# Interface mutations in an antibody Fv against a winged helix-turn-helix domain

A surface that mixes exposed hydrophobic side chains with lysines and arginines poses a chemical problem: a binder has to cover the nonpolar groups without burying charges that have no partner. The site studied here, on a winged helix-turn-helix domain-containing protein from Bacillota, was of this kind. All structures and effects were computed rather than measured, each effect by comparing how favorably the predicted interfaces were rated.

Target sequence: LMGALGSNTTAQEKTLLAFKGLTIDLNTYTVHTNKEEISLTGKELELLKFFTSNPGQVFTKTQLFRNVWDDNYIEDDNTVMVHIRKLRKKIEINPSNPKFIQTVWGIGYKFVGEKLED

Starting Fv: VH: QVQLVQSGAEVKKPGASVKVSCKASGYTFTNYGISWVRQAPGQGIEWMGWINNEYGFANYAQKVQGRVTMTTDRSTSTAYMDLRSLRSDDTAVYYCARLDPDQEDDDPNHFAIDVWGQGTTVTVSS VL: DVVMTQSPLSLPVTLGQPASISCRSSQSLVSFLGINLLNWFQQRPGQSPRRLIYKASNRASGVPDRFSGSGSGTDFTLKISRVEAEDVGFYYCMQNKSSQPTFGGGTKVEIK

Predicted structure:
């Protein structure tokens, strides 16, 4: 739980995911980077939420698609990469040299971040 | 000054194994991968597989799947290709080659060969 | 597998004249960002291959400007504007759009 309010509040899910340089607001579909607030689309948030819930874990494009785009979508080789690129433009200081959403050659992508606790 | 220096020629009998080494220098070994290819006498180039030097994950061509193992030793910046159950049609020059993962398109499956080793001749004959 | 087809298989050329080598792929080699993932390698007699062209049209470092690459999608060409004696050897195209790269069958360039 984040802050003192979490200890006295009914069991509501956390609405903020905080990392060094990146805070994600799951209720407002926004991210905060270096004092900027940036809005995410629904799929951008779902993809980022999946990554940040599994820090350090490497996922293939197919694994990301299956976990973020349910069975109602037709898998396209470009769908995941379009959203990776959109996220990097929004959350990375330099999207061409990403620090949060990293490419793992021959496998896929991973999220790297120092989670802020307490 | 990027160099890949391979081990010397080998002569083997059918059924034996061969292990070819590839020592890298002049760059940060774990920032790149190593691909192995071979070229039979008078033939074109056949890809055998590649290894991600940082994670040790390898991917092998279907034709050699089950007979080949690719490994690395980070402490010596050396890659190895071990081919087992040799047959006469495995006679070839074996090359290691550096894989550059930076293709400017963010796809983890796109990487290019930029530097080649000198080759290792493996002859399989009875 | 992505099949790479080169033509011609043998290309006798006269010194100082142009040469052209074709490479076709069974699938488009265009990446998501519009990059053509096609490479050309030269293998001189008795030597290991060296990279000539990457991303269809970019010359690798140290490659003379008489070498040029062109094409997109499935159809690619390597040109040598004026063939020199040191250009004798084999030329191979290779796709790197898939995690299982494949090579063309090669083209032997020789002086007639």
């Amino acid at each position: 739980l984040m802050g003192a309010l979490g200890s006295n509040t009914t069991a509501q899910e956390k609405t903020l995911l905080a990392f060094k340089g990146l805070t994600i607001d799951l209720n407002t579909y926004t991210v905060h980077t270096n004092k900027e607030e940036i809005s995410l689309t629904g799929k951008e948030l779902e993809l980022l939420k999946f990554f940040t819930s599994n820090p350090g874990q490497v996922f293939t494009k197919t694994q990301l698609f299956r976990n973020v785009w349910d069975d109602n979508y037709i898998e396209d080789d470009n769908t995941v990469m379009v959203h990776i690129r959109k996220l990097r433009k929004k959350i990375e200081i330099n999207p061409s040299n990403p620090k949060f959403i990293q490419t793992v050659w021959g496998i896929g992508y991973k999220f790297v971040g120092e989670k802020l606790e307490d | 000054q990027v160099q890949l220096v391979q081990s010397g020629a080998e002569v083997k009998k059918p059924g034996a194994s061969v292990k070819v080494s590839c020592k890298a220098s002049g760059y940060t070994f774990t920032n790149y991968g190593i691909s192995w290819v071979r070229q039979a006498p008078g033939q074109g180039i056949e890809w055998m597989g590649w290894i991600n030097n940082e994670y040790g994950f390898a991917n092998y061509a279907q034709k050699v799947q089950g007979r080949v193992t690719m490994t690395t030793d980070r402490s010596t910046s050396t890659a190895y290709m071990d081919l087992r159950s040799l047959r006469s049609d495995d006679t070839a020059v074996y090359y290691c080659a550096r894989l550059d993962p930076d293709q400017e398109d963010d796809d983890p499956n796109h990487f290019a060969i930029d530097v080649w080793g000198q080759g290792t001749t493996v002859t399989v004959s009875s | 597998d992505v099949v790479m087809t080169q033509s011609p298989l043998s290309l006798p050329v006269t010194l100082g004249q142009p040469a052209s080598i074709s490479c076709r792929s069974s699938q488009s080699l265009v990446s998501f960002l519009g990059i053509n993932l096609l490479n050309w390698f030269q293998q001189r007699p008795g030597q290991s291959p060296r990279r000539l062209i990457y991303k269809a049209s970019n010359r690798a470092s140290g490659v003379p400007d008489r070498f040029s690459g062109s094409g997109s999608g499935t159809d690619f060409t390597l040109k040598i504007s004026r063939v020199e004696a040191e250009d004798v050897g084999f030329y191979y195209c290779m796709q790197n759009k898939s995690s299982q790269p494949t090579f063309g069958g090669g083209t032997k360039v020789e002086i007639k």

Residues were numbered sequentially along each chain, without an antibody numbering scheme. In the starting model, heavy-chain W50, N52, Y55, F57, P101 and P108 gathered around the target's W105–G106 loop and its flanking strands. Heavy-chain D106 paired with target R85 and R88, and heavy-chain D107 with target K61, while light-chain F32 and L33 rested on the helix bearing R85. Each mutant was built on and compared with the reference, the best design up to that point.

## Heavy-chain Y55F + P101Y + Q103R + N109D

Predicted affinity was higher with Y55F + P101Y + Q103R + N109D, and this mutant became the reference. Heavy-chain D109 formed a salt bridge with target K61, which the neutral asparagine had only grazed. Heavy-chain F55, lacking the hydroxyl, lost a hydrogen bond to target K110 but stayed against V104. Target W105 lay against heavy-chain Y101 and lightly touched R103. Heavy-chain D106 exchanged its salt bridge with target R85 for a hydrogen bond to T103. The new charge pair plausibly helped, although no mutation was isolated.

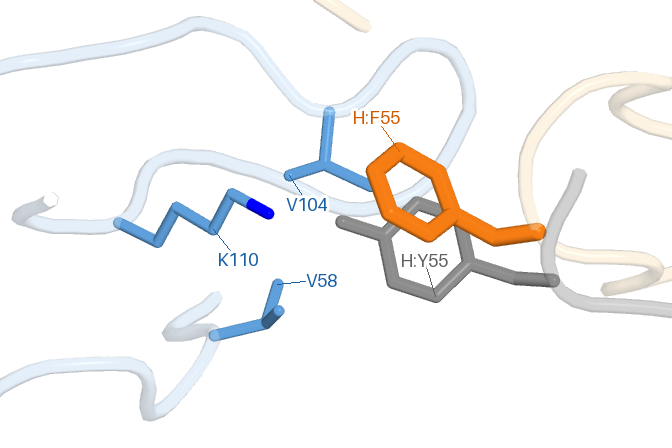
Heavy-chain Y55F near target V58, V104 and K110, with the old side chain gray, the new one orange and target residues blue. Dashes in these pictures mark polar contacts in a single prediction; a bond that most other predictions lack is treated as absent in the text.

## Heavy-chain Y101N + D105E + D107E + light-chain L33I

Y101N + D105E + D107E + L33I was predicted to be very harmful. No reliable binding orientation emerged. In the reference, heavy-chain D107 paired with target K61 and Y101 covered target W105, so a longer acid or the loss of the ring may have spoiled the fit.

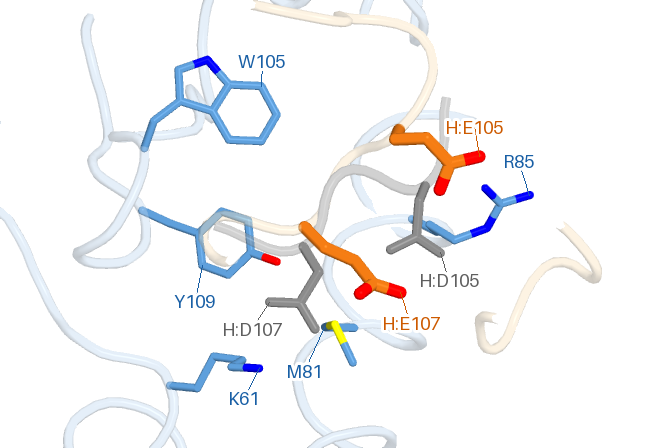
Heavy-chain D107E + D105E with target K61, M81, R85 and W105.

## Heavy-chain Y101M + D102V + D107A + light-chain L33W

Y101M + D102V + D107A + L33W gave far lower predicted affinity, and the Fv could not be placed with confidence. Alanine removed a carboxylate facing target K61, while tryptophan added bulk where leucine had met target R85. Either could have contributed.

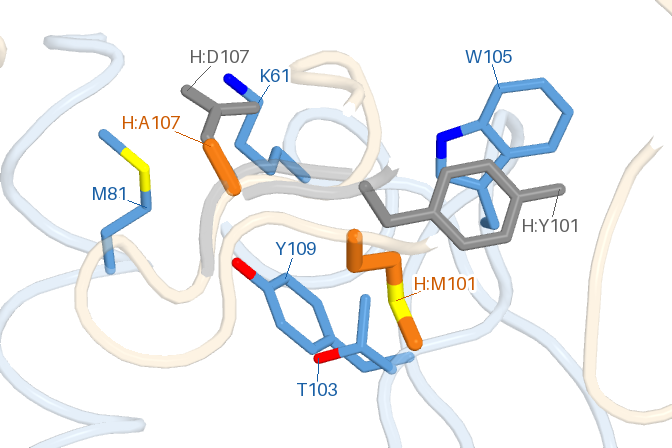
Heavy-chain D107A + Y101M with target K61, M81 and W105.

## Heavy-chain F55Y + Y101W + D105W + D106V

With F55Y + Y101W + D105W + D106V, predicted affinity was lower. Heavy-chain V106 kept the backbone hydrogen bond to target Y109 and lay against M81, I84 and R85, but lost aspartate's bonds to R88 and T103. Heavy-chain F111 also lost contact with target W105 and G106. Tyrosine's restored hydrogen bond to target K110 apparently did not compensate, nor did the new tryptophans beside target W105.

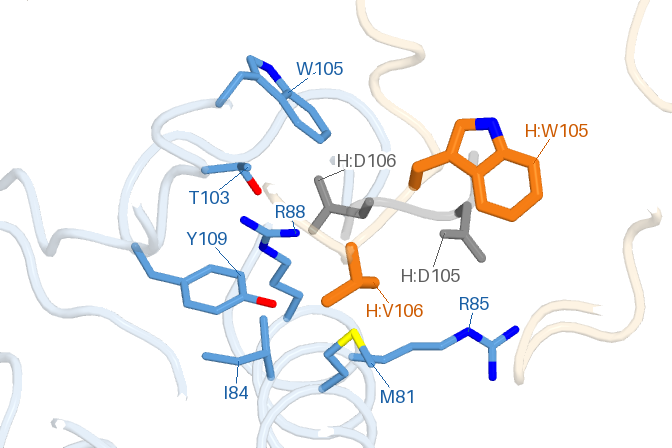
Heavy-chain D106V + D105W with target M81, I84, R85, R88 and W105.

## Heavy-chain F57Y + R103Q

The pair F57Y + R103Q was predicted to be harmful. Tyrosine met target I107 as phenylalanine had, whereas glutamine gave up arginine's light touch on target W105. The cost may have been indirect, since heavy-chain D106 lost its hydrogen bond to target T103 and heavy-chain F111 its contact with target W105.

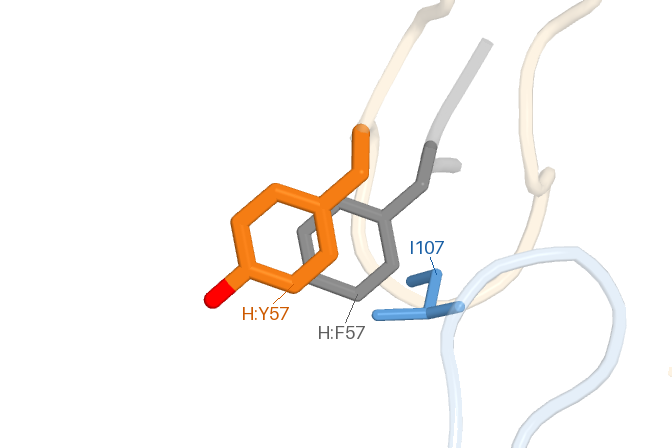
Heavy-chain F57Y beside target I107.

## Heavy-chain Y101I + D105E

Y101I + D105E lowered predicted affinity. Isoleucine still lay against target W105, neither acid at heavy-chain position 105 made a lasting contact, and heavy-chain N52 gained contact with target I107. These contacts did not explain the decline.

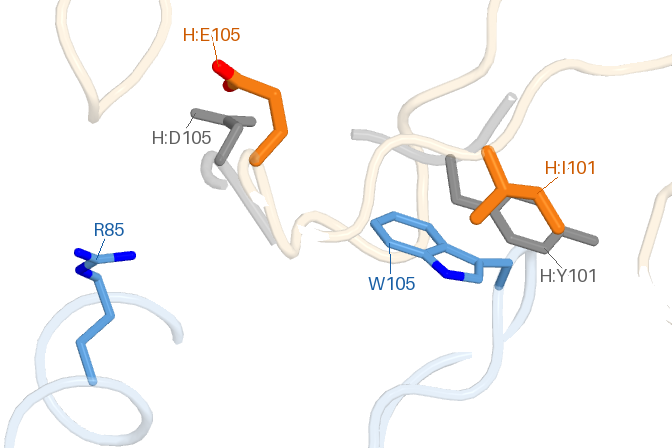
Heavy-chain Y101I + D105E with target R85 and W105.

## Heavy-chain D102I + R103E + D106S + light-chain L33W

Predicted affinity was much lower for D102I + R103E + D106S + L33W. Serine offered target R88 only a hydrogen bond in place of a salt bridge, and heavy-chain D109 no longer paired with target K61. New contacts, including light-chain W33 against target M81 and a salt bridge from heavy-chain E54 to target K110, appeared to be poor substitutes for those charge pairs.

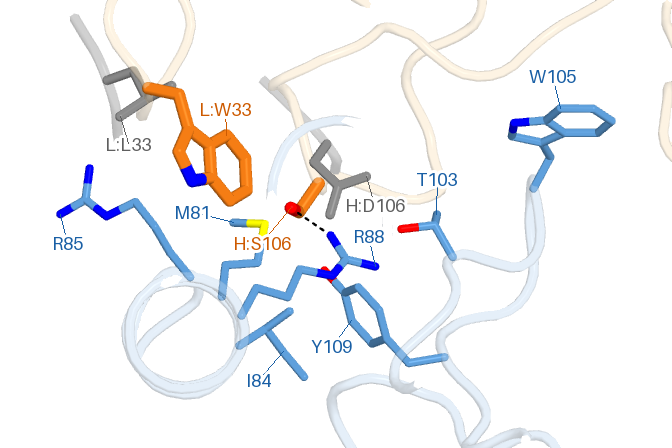
Heavy-chain D106S + light-chain L33W with target M81, R85, R88 and Y109.

## Heavy-chain W50M + R103E + D106Y + P108G

W50M + R103E + D106Y + P108G was predicted to be severely harmful and left the binding mode uncertain. It removed the acid facing target R88, along with the tryptophan and proline that had held target G106. Glycine probably also loosened a loop that proline had restrained.

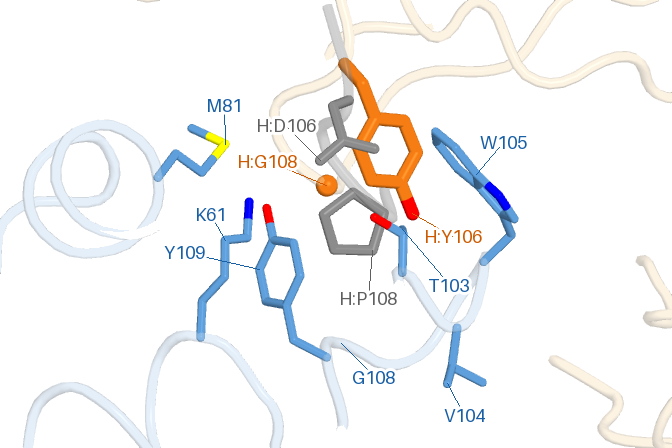
Heavy-chain D106Y + P108G, laid onto the reference pose, with target K61, T103, G108 and Y109.

## Heavy-chain F55L + F57Y + D106I + P108G

For F55L + F57Y + D106I + P108G, predicted affinity was far lower. The Fv shifted on the target, although heavy-chain L55 and Y57 still met target V104 and I107. Isoleucine could not keep the salt bridge to target R88, glycine lost proline's backbone hydrogen bond to target G106, and heavy-chain D107 switched from target K61 to R85. This suggested that the replaced aspartate and proline had helped to position CDR-H3, the third heavy-chain binding loop.

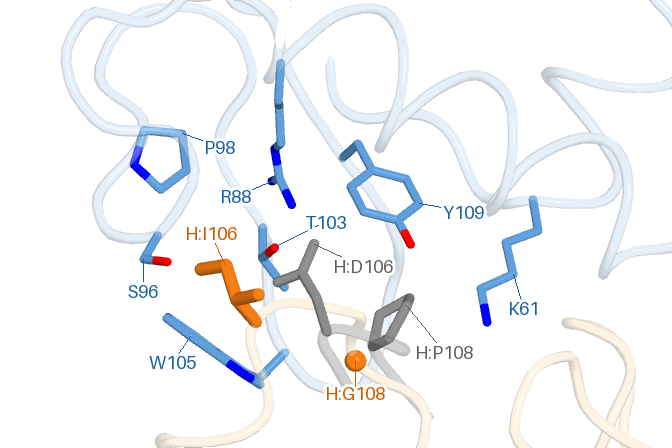
Heavy-chain D106I + P108G with target K61, R88, P98 and T103.

## Heavy-chain D102E + P108V + D109S + light-chain F32L

The combination D102E + P108V + D109S + F32L was predicted to be very harmful, and no dependable complex was obtained. Possible causes included the loss of an acid facing target K61, of the proline against target G108 and Y109, and of the light-chain ring spanning target N78, M81, V82 and R85.

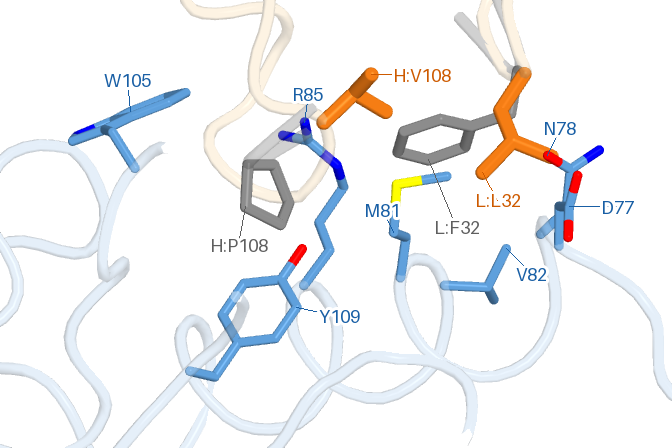
Heavy-chain P108V + light-chain F32L, laid onto the reference pose, with target N78, M81, V82 and Y109.

## Heavy-chain Y101V + D102L + R103W + light-chain F32E

Y101V + D102L + R103W + F32E sharply lowered predicted affinity, leaving the Fv's position unresolved. Glutamate would have put a charge against nonpolar target M81 and V82, a likely penalty. The heavy-chain mutations, all beside target W105, could also have been responsible.

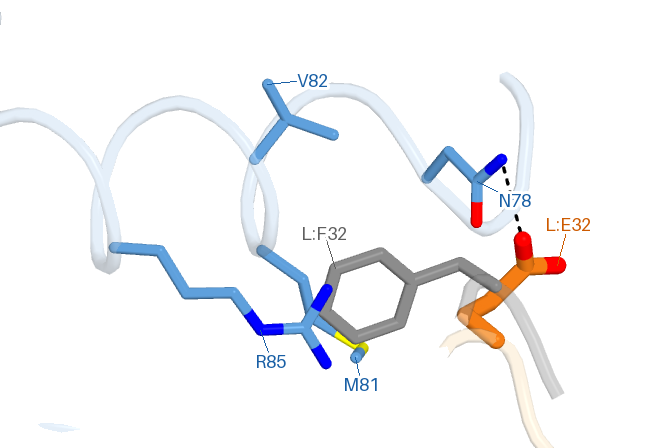
Light-chain F32E with target N78, M81, V82 and R85.

## Heavy-chain N52R + Y101R + P108V + light-chain L33P

Predicted affinity was far lower with N52R + Y101R + P108V + L33P, and the modelled complex was unreliable. Heavy-chain N52 had hydrogen-bonded to the backbone of target W105. Replacing it, adding arginines near an already basic site, and removing or introducing loop prolines were all plausible liabilities.

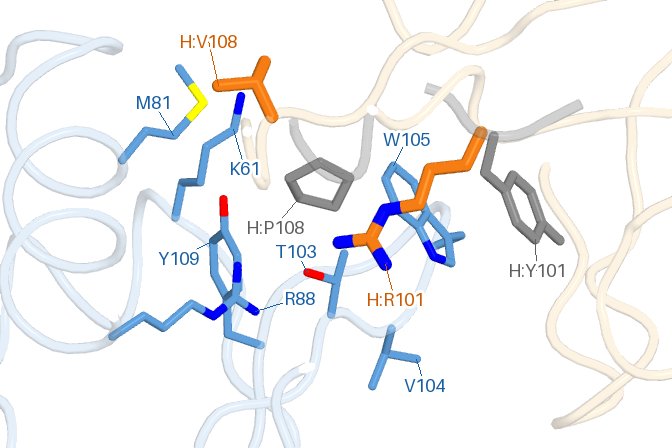
Heavy-chain P108V + Y101R, laid onto the reference pose, with target K61, W105 and Y109.

## Heavy-chain R103M + P108L + H110G + F111L

R103M + P108L + H110G + F111L was predicted to be strongly harmful. Without a trustworthy complex, only the former contacts offered clues: heavy-chain P108 had bonded to the backbone of target G106, and heavy-chain F111 had covered target W105 and G106. Losing proline while gaining glycine may have made CDR-H3 too flexible.

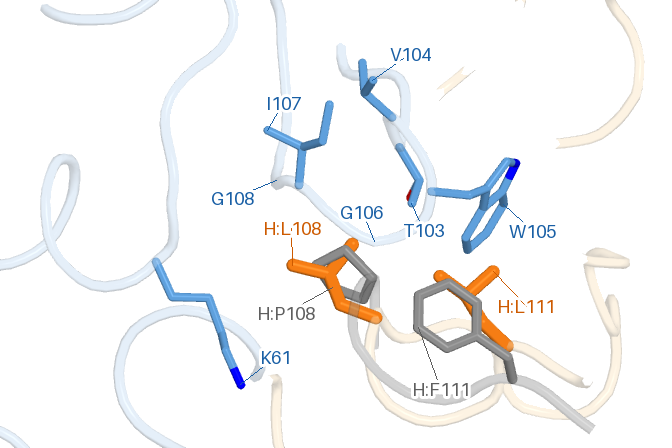
Heavy-chain P108L + F111L with target K61, W105, G106 and G108.

## Heavy-chain R103K + D107K + H110K + light-chain L33W

The mutant carrying R103K + D107K + H110K + L33W had much lower predicted affinity and no well-defined orientation. Heavy-chain D107K reversed the charge opposite target K61, presumably turning attraction into repulsion, although its effect was not separated from the others.

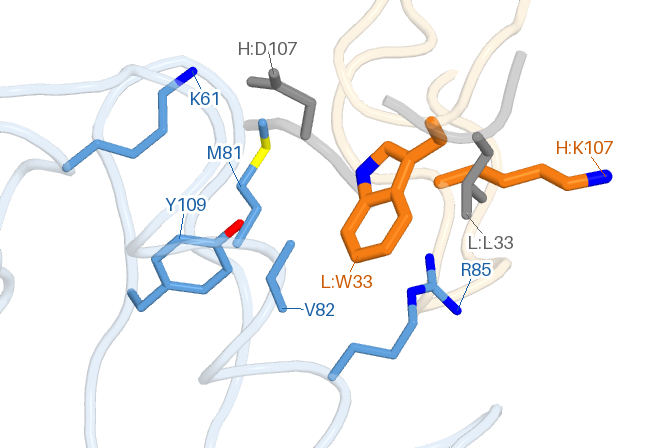
Heavy-chain D107K + light-chain L33W, laid onto the reference pose, with target K61, M81 and R85.

## Heavy-chain F57Y + Y101P + D102M + F111V

F57Y + Y101P + D102M + F111V was predicted to be helpful, and all four mutations entered the reference. Heavy-chain Y57 reached target V58 as well as I107. The restored proline and the smaller valine both lay against target W105, which methionine only brushed. Heavy-chain W50 gained a hydrogen bond to the backbone of target G106, while heavy-chain N52 and F55 settled against target V104 and K110, respectively.

This closer fit seemingly outweighed contacts lost at target T103, M81 and R85. Because F57Y had also appeared in mutants of lower predicted affinity, it could not be credited alone.

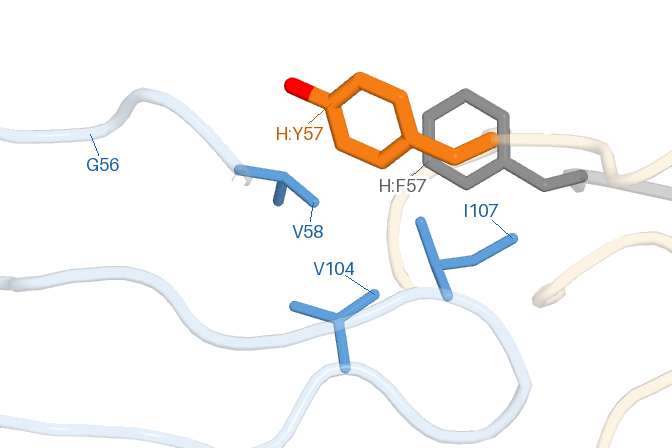
Heavy-chain F57Y with target G56, V58, V104 and I107.

## Heavy-chain G56D + A112S

G56D + A112S gave higher predicted affinity and was carried forward as the reference. Neither position made a lasting contact with the target before or after mutation, so the contacts left the gain unexplained. An effect on loop shape or overall charge was possible.

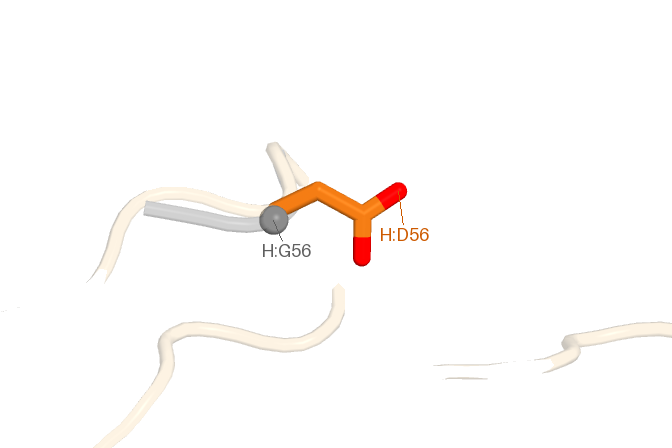
Heavy-chain G56D, with no target residue close enough to be drawn.

## Heavy-chain Y57I + N59Y + L99V + R103K

Predicted affinity was essentially unchanged by Y57I + N59Y + L99V + R103K, and the reference was retained. Isoleucine preserved the contacts with target V58 and I107, as lysine did with target W105. Heavy-chain position 59 remained marginal, and position 99 lost only a glancing contact. An aromatic ring thus seemed dispensable at heavy-chain position 57.

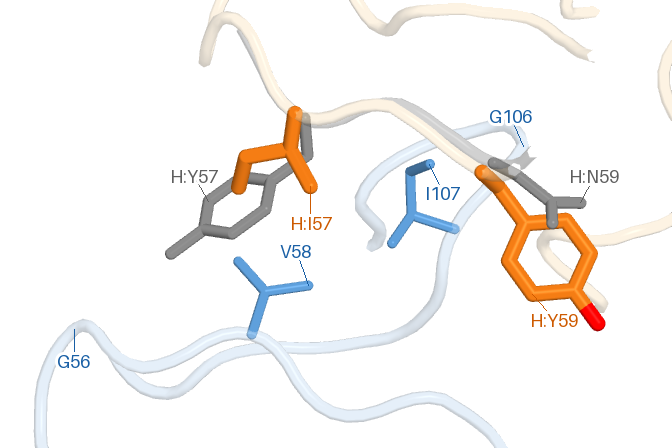
Heavy-chain Y57I + N59Y with target G56, V58, G106 and I107.

## The resulting design and the preferences of the site

The best design carried heavy-chain Y55F + G56D + F57Y + D102M + Q103R + N109D + F111V + A112S, with the light chain unchanged. Its predicted affinity was far higher than that of the starting Fv, and its interface was modelled with confidence.

Final Fv: VH: QVQLVQSGAEVKKPGASVKVSCKASGYTFTNYGISWVRQAPGQGIEWMGWINNEFDYANYAQKVQGRVTMTTDRSTSTAYMDLRSLRSDDTAVYYCARLDPMREDDDPDHVSIDVWGQGTTVTVSS VL: DVVMTQSPLSLPVTLGQPASISCRSSQSLVSFLGINLLNWFQQRPGQSPRRLIYKASNRASGVPDRFSGSGSGTDFTLKISRVEAEDVGFYYCMQNKSSQPTFGGGTKVEIK

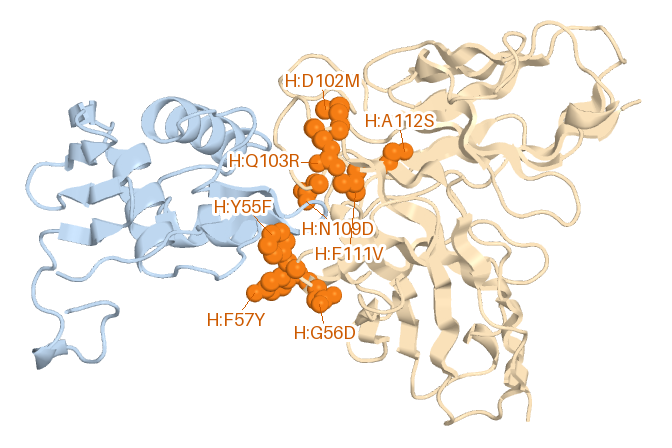
The whole final complex, with the target pale blue, the binder pale orange and side chains that differ from the start as orange spheres.

Because mutations always came in groups, the preferences of single positions remained inferences. The predictions chiefly favored an acidic, conformationally restrained CDR-H3. Heavy-chain D106 paired with target R85 and R88, and heavy-chain D107 and D109 with target K61. Between them, P108 fitted against target K61, I107, G108 and Y109 and bonded backbone to backbone with G106.

Around this core, they favored largely nonpolar cover. Heavy-chain P101, R103 and V111 surrounded target W105, heavy-chain F55 lay on target V104, and either tyrosine or isoleucine at heavy-chain position 57 covered target V58 and I107. Heavy-chain W50 and N52 supplied hydrogen bonds to the target loop's backbone, and the aromatic light-chain F32 rested on target N78, M81 and V82.

The predictions disfavored every combination that replaced heavy-chain D106, D107 or P108, even with glutamate at position 107, and every one that altered light-chain F32 or L33. They favored keeping those residues, adding an acid opposite target K61, and adjusting the fit around the target's W105 loop.